The target was ferrous iron transport protein A from Pseudomonadota.

Target sequence: MKTTLKEFAVGDNGRVLGFQGGGGTYRRKLLSMGITPGVALEVVRVAPLGDPVEIRVRGTSVSLRRDEAAVLEVERI

Starting minibinder sequence: DIILKIIEIIYKIFKKGGKKKVKKAVIRLVKKYKKKNPNATSAEILAVFADVRQEFKKENPGEDPDEIQRFRELVMDTIYNFLEENQ

Here is the predicted structure of the unmutated complex.
């Protein structure tokens, strides 16, 4: 079931399905961070206002701003 | 291992400002990988190069981090676009 990171709480695990609307300008940055279709991720921290969201991917932590996170199409796993 | 060495060579081209040459070299590398791995999915190919991207950063700590970041963005976006267009 496709969703967004907005629906995730700390400790939730997902898999990247793709980029909403092709991802626009944010896709290059996300890809460079190792956030590629098929990769597993875990939400490890959400800042008080929901921005940034810290995720663990490929064994490392990365912080995503709300607008970057909104581009990701994810499924729960 | 071999992919990392080729990426390091491509980085030298990138430093000379040859973005078009970088894209061509990256596409050739992906084509060779697909030829050797005909059952690899686009997701699997992207994962391989995502892992190399991380290793490349580790192996080149003395380089300008902004330049490394621009290079990594160019490489990964080139691969993604190629795989999308050739599905």
């Amino acid at each position: 079931m496709k969703t967004t990171l907005k629906e995730f709480a700390v400790g939730d695990n997902g898999r990247v399905l793709g980029f909403q609307g092709g991802g626009g300008t944010y896709r290059r940055k996300l890809l460079s961070m190792g956030i590629t279709p098929g990769v597993a991720l875990e939400v490890v921290r959400v800042a008080p206002l929901g921005d940034p969201v810290e995720i663990r991917v490929r064994g490392t932590s990365v912080s995503l701003r709300r607008d970057e996170a909104a581009v990701l199409e994810v499924e729960r796993i | 291992d071999i992919i990392l060495k080729i990426i390091e060579i491509i980085y030298k081209i990138f430093k000379k400002g040859g973005k078009k040459k970088v894209k061509k070299a990256v596409i050739r590398l992906v084509k060779k990988y697909k030829k050797k791995n005909p059952n690899a999915t686009s997701a699997e190919i992207l994962a391989v190069f995502a892992d190399v991207r991380q290793e490349f950063k580790k192996e080149n700590p003395g380089e300008d981090p902004d330049e490394i970041q621009r290079f990594r963005e160019l490489v990964m976006d080139t691969i993604y676009n190629f795989l999308e267009e050739n599905q």

Nothing here was measured; all structures and outcomes were computed predictions.

Trial 1 made the replacements A43->P + R72->F + D77->E in the starting binder, and the predicted effect was positive. P43 sat against target P37, which alanine had only grazed. F72 gave up arginine's hydrogen bond to the backbone of target S32, while E77 preserved the salt bridge to target R27. Elsewhere, binder Q54 gained a hydrogen bond to the backbone of target R58, binder E73 gained a salt bridge to target R28, and binder Q69 lost its hydrogen bond to target S32. No single replacement could be credited, and all three were carried forward in the incumbent, the best design so far.

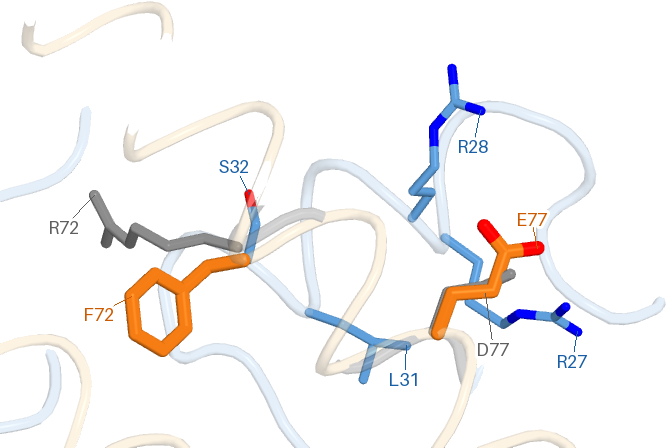
D77->E and R72->F near target R27, R28, L31 and S32, with old side chains gray, new ones orange and target residues blue. In every panel, a dashed line is a polar contact in that particular model; only those that persist from model to model count as bonds in the text.

Trial 2, A50->R + R53->E + F72->Y, was far inferior to the incumbent by the score. Binder A50 had rested against target R58, and binder R53 had hydrogen-bonded to the backbone of target S32. The variant could not be placed reliably, so its contacts were unknown. Plausibly, the new arginine repelled target R58, while glutamate could not donate the backbone hydrogen bond.

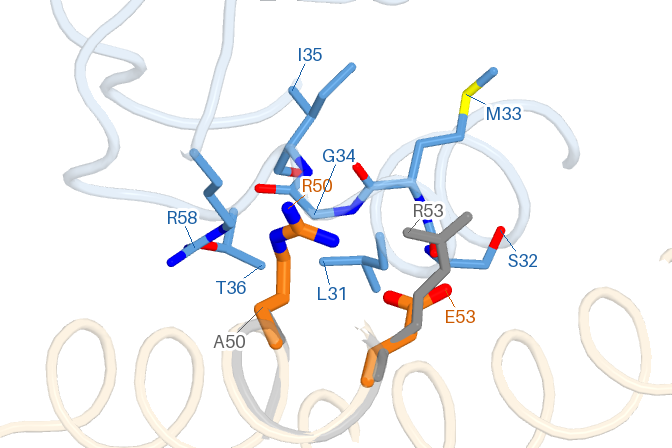
A50->R and R53->E, overlaid on the incumbent's pose, near target S32, M33 and R58.

Trial 3 tried P43->V + A47->R + E77->V, with a strongly negative predicted effect. No dependable arrangement of the complex emerged. Valine could not maintain binder E77's salt bridge to target R27, and position 47 had bordered target R58, probably a poor neighbor for another positive charge.

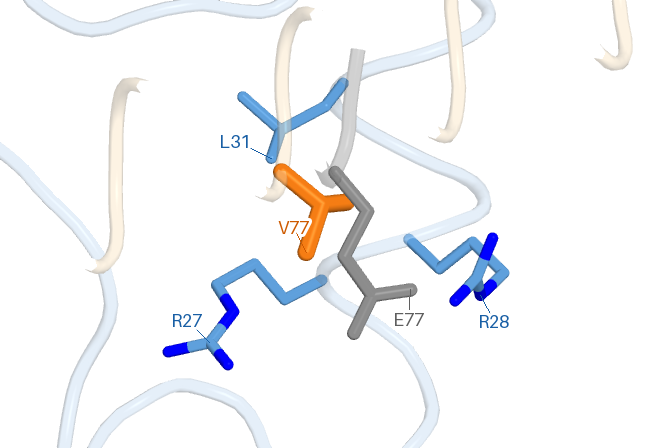
E77->V beside target R27, R28 and L31.

In trial 4, R53->W + M76->F + Y80->V proved greatly inferior by the score. Binder R53 had engaged target S32, binder M76 had met target L31, and binder Y80 had covered target F19, R27 and L31. Reshaping all three side chains may have spoiled the fit, but the variant's placement was too uncertain to show how.

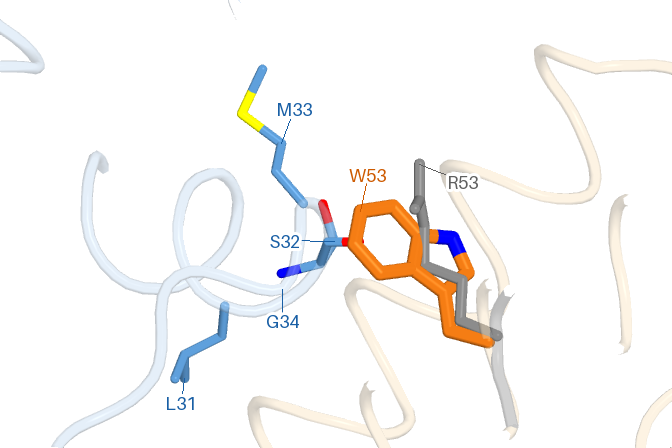
R53->W, superimposed on the incumbent's pose, near target L31 through G34.

For trial 5, D51->E + L74->V, the predicted effect was positive. Binder position 51 kept its salt bridge to target R58, and position 74 made no lasting target contact before or after. Glutamate's extra methylene may have eased the reach to the arginine, but the contacts did not explain the gain. Both replacements entered the incumbent.

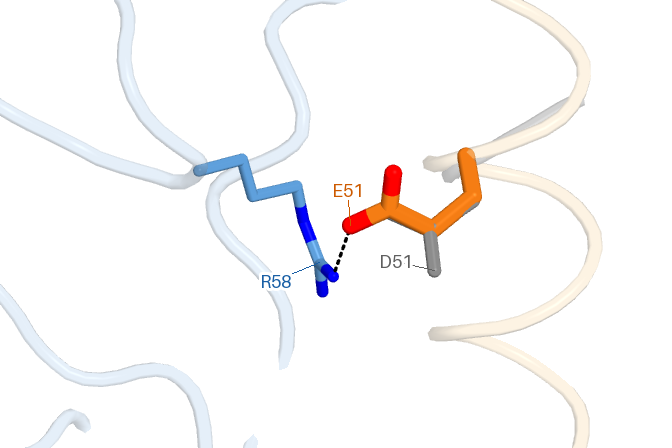
D51->E beside target R58.

Trial 6 introduced Q69->F + E77->R and came out far inferior by the score. Binder Q69 had only brushed target K29 and S32, whereas binder E77 had paired with target R27 and leaned on target R28. The variant found no trustworthy pose. Reversing the charge beside two arginines was the likelier cause, though it was not tested alone.

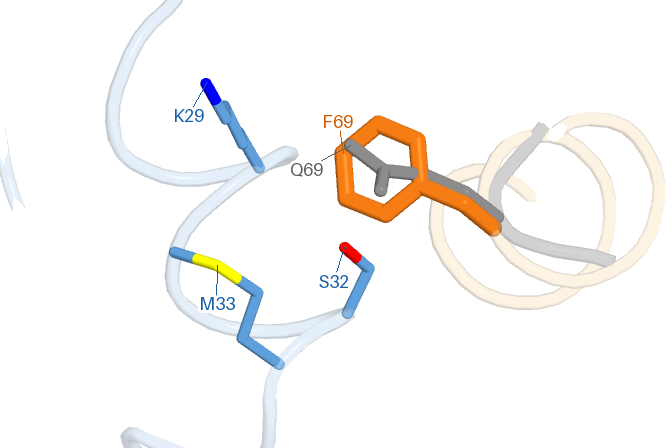
Q69->F, overlaid on the incumbent's pose, near target K29, S32 and M33.

Trial 7, A47->S + Q54->L + E67->I, was superior by the score. Where alanine had scarcely reached target T36 and R58, S47 formed a hydrogen bond to R58. L54 lost glutamine's bond to that arginine's backbone but still lay against the residue, and binder position 67 remained without a steady contact. A small polar partner for target R58 may have helped, although its share could not be separated. The incumbent took up all three replacements.

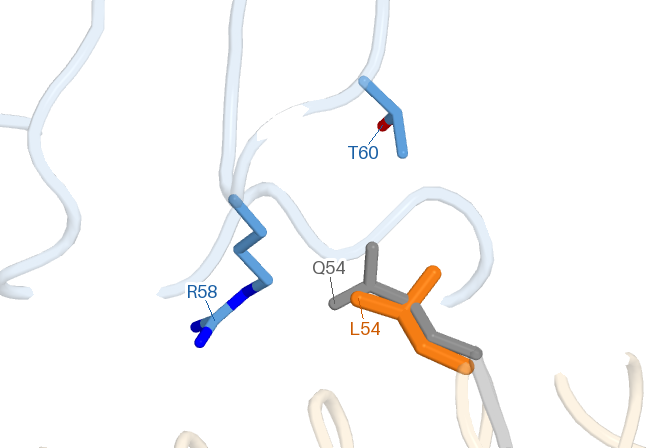
Q54->L beside target R58 and T60.

The predicted effect of trial 8, R53->V + E73->I + Y80->I, was sharply negative. With no reliable pose, only the old contacts offered clues. Valine could not reproduce binder R53's hydrogen bond to target S32, and isoleucine probably covered less of target F19, R27 and L31 than the tyrosine ring had.

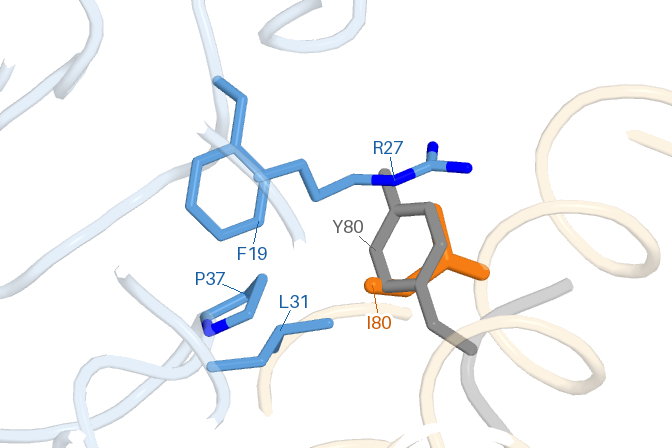
Y80->I among target F19, R27, L31 and P37.

Trial 9 combined R53->M + E73->I + Y80->F and was also far inferior by the score. Binder I73 and F80 retained their predecessors' target neighbors, but M53 lost both the backbone hydrogen bond to target S32 and the packing against target S32 and M33. New contacts from binder E51, Q69 and F72 did not compensate. This pointed toward the loss of R53, without excluding the missing acid at 73 or hydroxyl at 80.

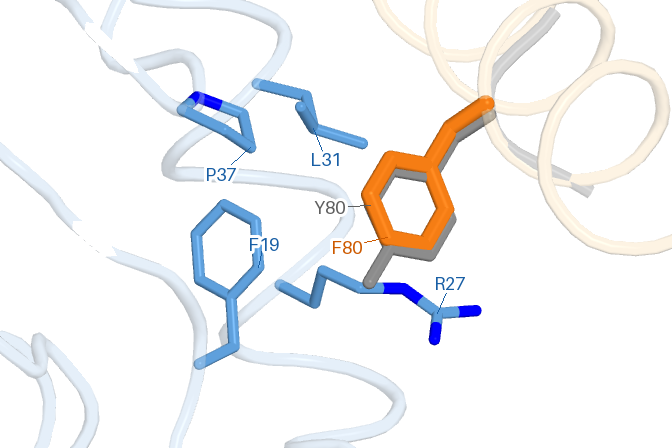
Y80->F among target F19, R27, L31 and P37.

Trial 10, A25->L + I79->V, had an essentially neutral predicted effect. Neither binder position held a steady target contact in either form. Binder E77 gained a salt bridge to target R28 with no evident net benefit, and the incumbent stayed.

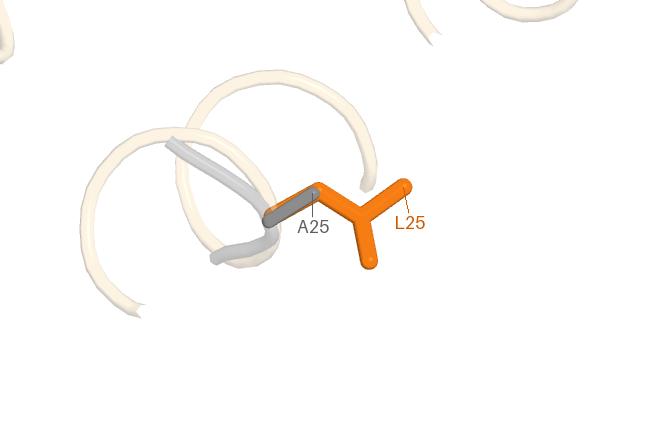
A25->L, with no target residue near enough to draw.

With E51->D + V52->E + E73->M, trial 11 was about level by the score and was not adopted. D51 still paired with target R58, and position 52 stayed out of contact. M73 lay against target R28 and S32, as glutamate had, and added target K29, while binder K19 came near the like-charged target R28. An acid at binder position 73 therefore seemed dispensable.

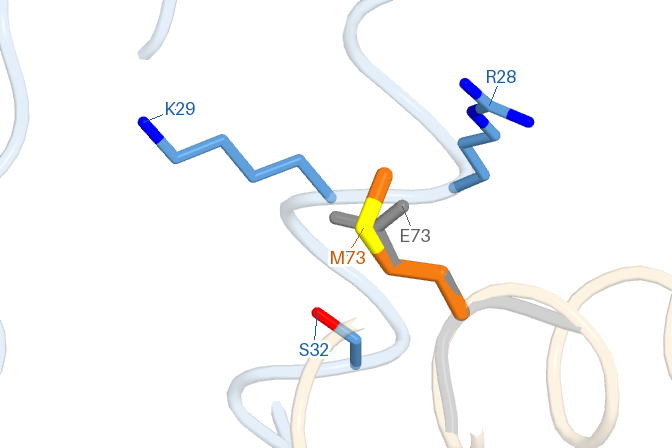
E73->M beside target R28, K29 and S32.

Trial 12 tested S47->D + V48->A + E55->R, and the predicted effect was negligible. D47 turned serine's hydrogen bond with target R58 into a salt bridge, while binder positions 48 and 55 made no persistent contact. Because binder E51 already paired with that arginine, another acid may have had little to add. The incumbent was retained.

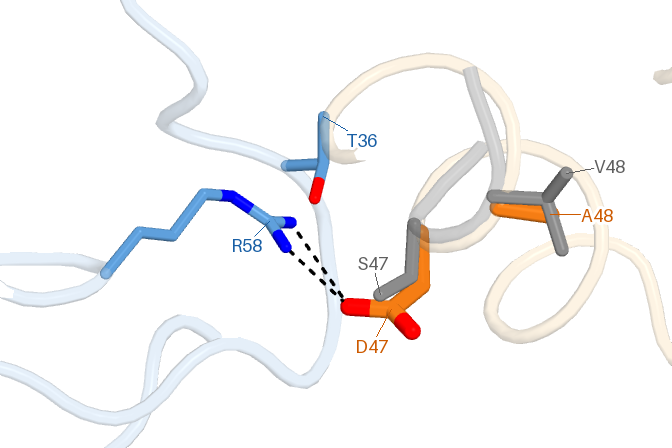
S47->D and V48->A near target T36 and R58.

In trial 13, A50->V + R53->N + E73->D had a large negative predicted effect. N53 kept the backbone hydrogen bond to target S32 but lost arginine's packing against target S32 and M33. V50 reached target G34 as well as R58, binder L54 slipped away from target R58, and D73 exchanged packing against target S32 for a hydrogen bond. The backbone bond alone may not have sufficed at position 53, though added bulk at 50 or the shorter acid could also have hurt.

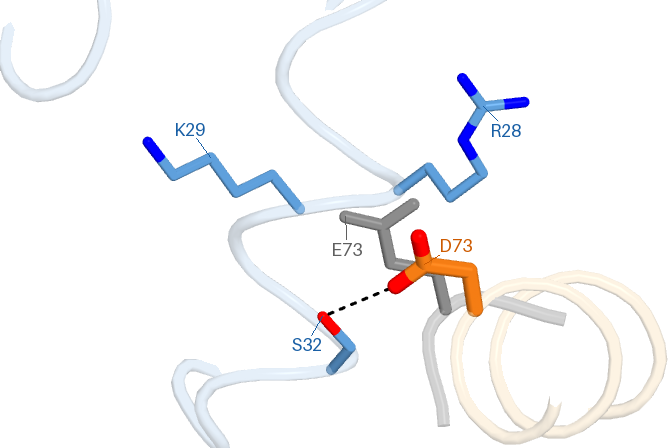
E73->D beside target R28, K29 and S32.

Trial 14, E51->K + E77->Y, was markedly inferior by the score. Both salt bridges disappeared: K51 only skimmed target R58, and Y77 rested on target R28 without pairing with R27. Binder N81 also lost its hydrogen bond to target R27. The result suggested that this arginine-rich surface needed acidic partners at one or both positions.

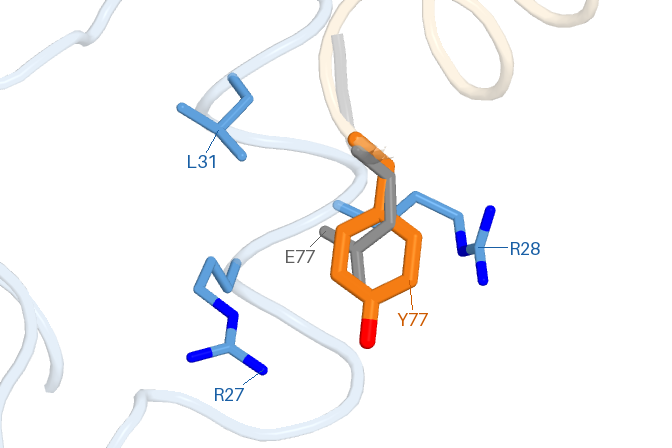
E77->Y beside target R27, R28 and L31.

Trial 15 made the replacements K5->R + I6->G + I68->T and roughly tied the incumbent by the score. These positions, in the binder's first and fourth helices, had no regular target contact before or after, which probably explained the indifference. None of the replacements was kept.

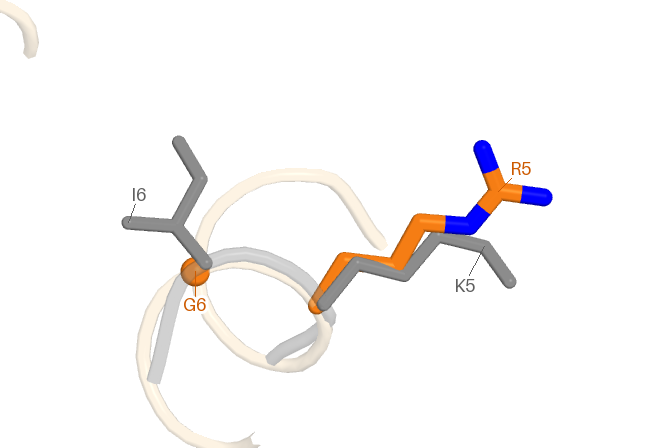
K5->R and I6->G, with no target residue close enough to show.

For trial 16, R53->N + Y80->K, the predicted effect was strongly negative. N53 again preserved the hydrogen bond to target S32 without the surrounding packing. K80 still met target R27 and L31 but no longer reached F19. Lysine, lacking a flat ring and bringing positive charge beside an arginine, probably suited this patch poorly, although either replacement could have caused the decline.

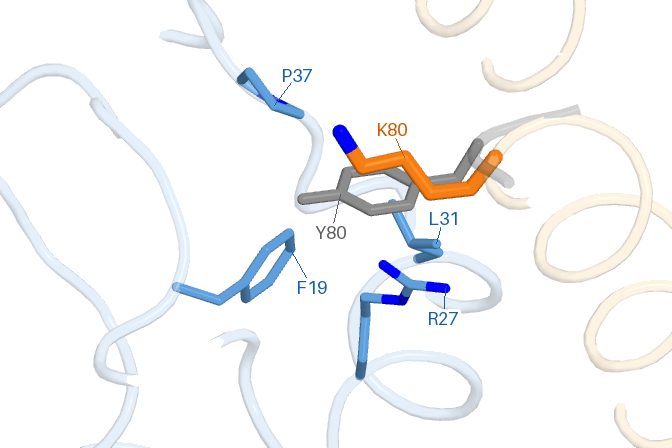
Y80->K among target F19, R27, L31 and P37.

Trial 17, R53->F + M76->V + Y80->Q, was inferior by the score, and by a wide margin. F53 hardly contacted target S32, and Q80 kept target R27 but lost F19 and L31. V76 touched target R28 and S32 in addition to L31. Among other shifts, binder E77 switched its salt bridge from target R27 to R28, and binder L46 left target P37. The added contacts apparently could not make up for those lost.

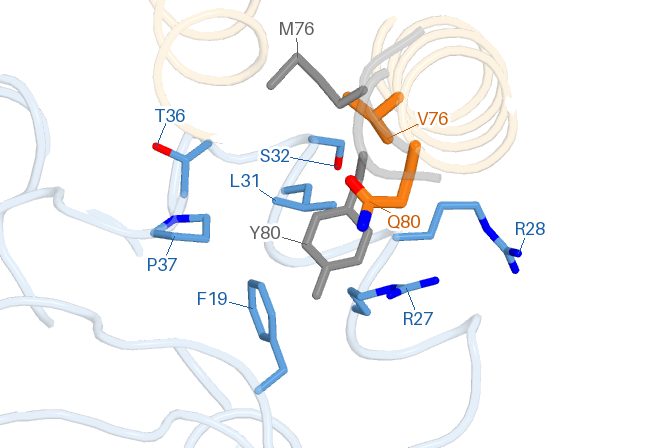
Y80->Q and M76->V near target F19, R27, R28, L31, S32 and P37.

The best design overall was the incumbent from trial 7, far superior to the start by the score and with a confidently predicted interface. It carried A43->P + A47->S + D51->E + Q54->L + E67->I + R72->F + L74->V + D77->E.

Final sequence: DIILKIIEIIYKIFKKGGKKKVKKAVIRLVKKYKKKNPNATSPEILSVFAEVRLEFKKENPGEDPDIIQRFFEVVMETIYNFLEENQ

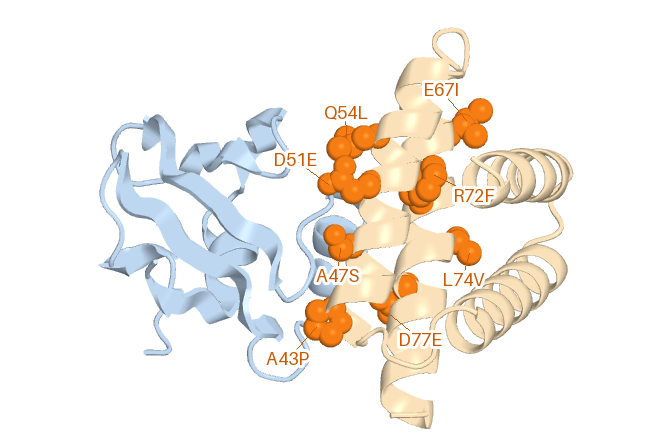
The whole final complex, with the target pale blue, the binder pale orange and side chains that differ from the start as orange spheres.

The predictions favored a binder whose third and fourth helices combined acidic partners for the target's arginines with close packing. Around target R58, they favored an acid at binder position 51, serine or aspartate at 47 and a small alanine at 50, with L54 alongside. Target R27 was best served by binder E77 and N81. Binder P43 and L46 covered the loop around target P37, and binder M76 supplied a nonpolar partner for target L31.

The favored designs also kept binder R53, which both hydrogen-bonded to the backbone of target S32 and lay along S32 and M33, and binder Y80, whose ring spanned target F19, R27 and L31. Every variant replacing either fared far worse, though always with other replacements present. Binder position 73 tolerated glutamate or methionine, and changes confined to positions outside the interface mattered little. For predicted binding, the things to avoid were positive charges facing target R27, R28 or R58, loss of the acids at binder positions 51 and 77, and replacements that preserved only part of what binder R53 or Y80 provided.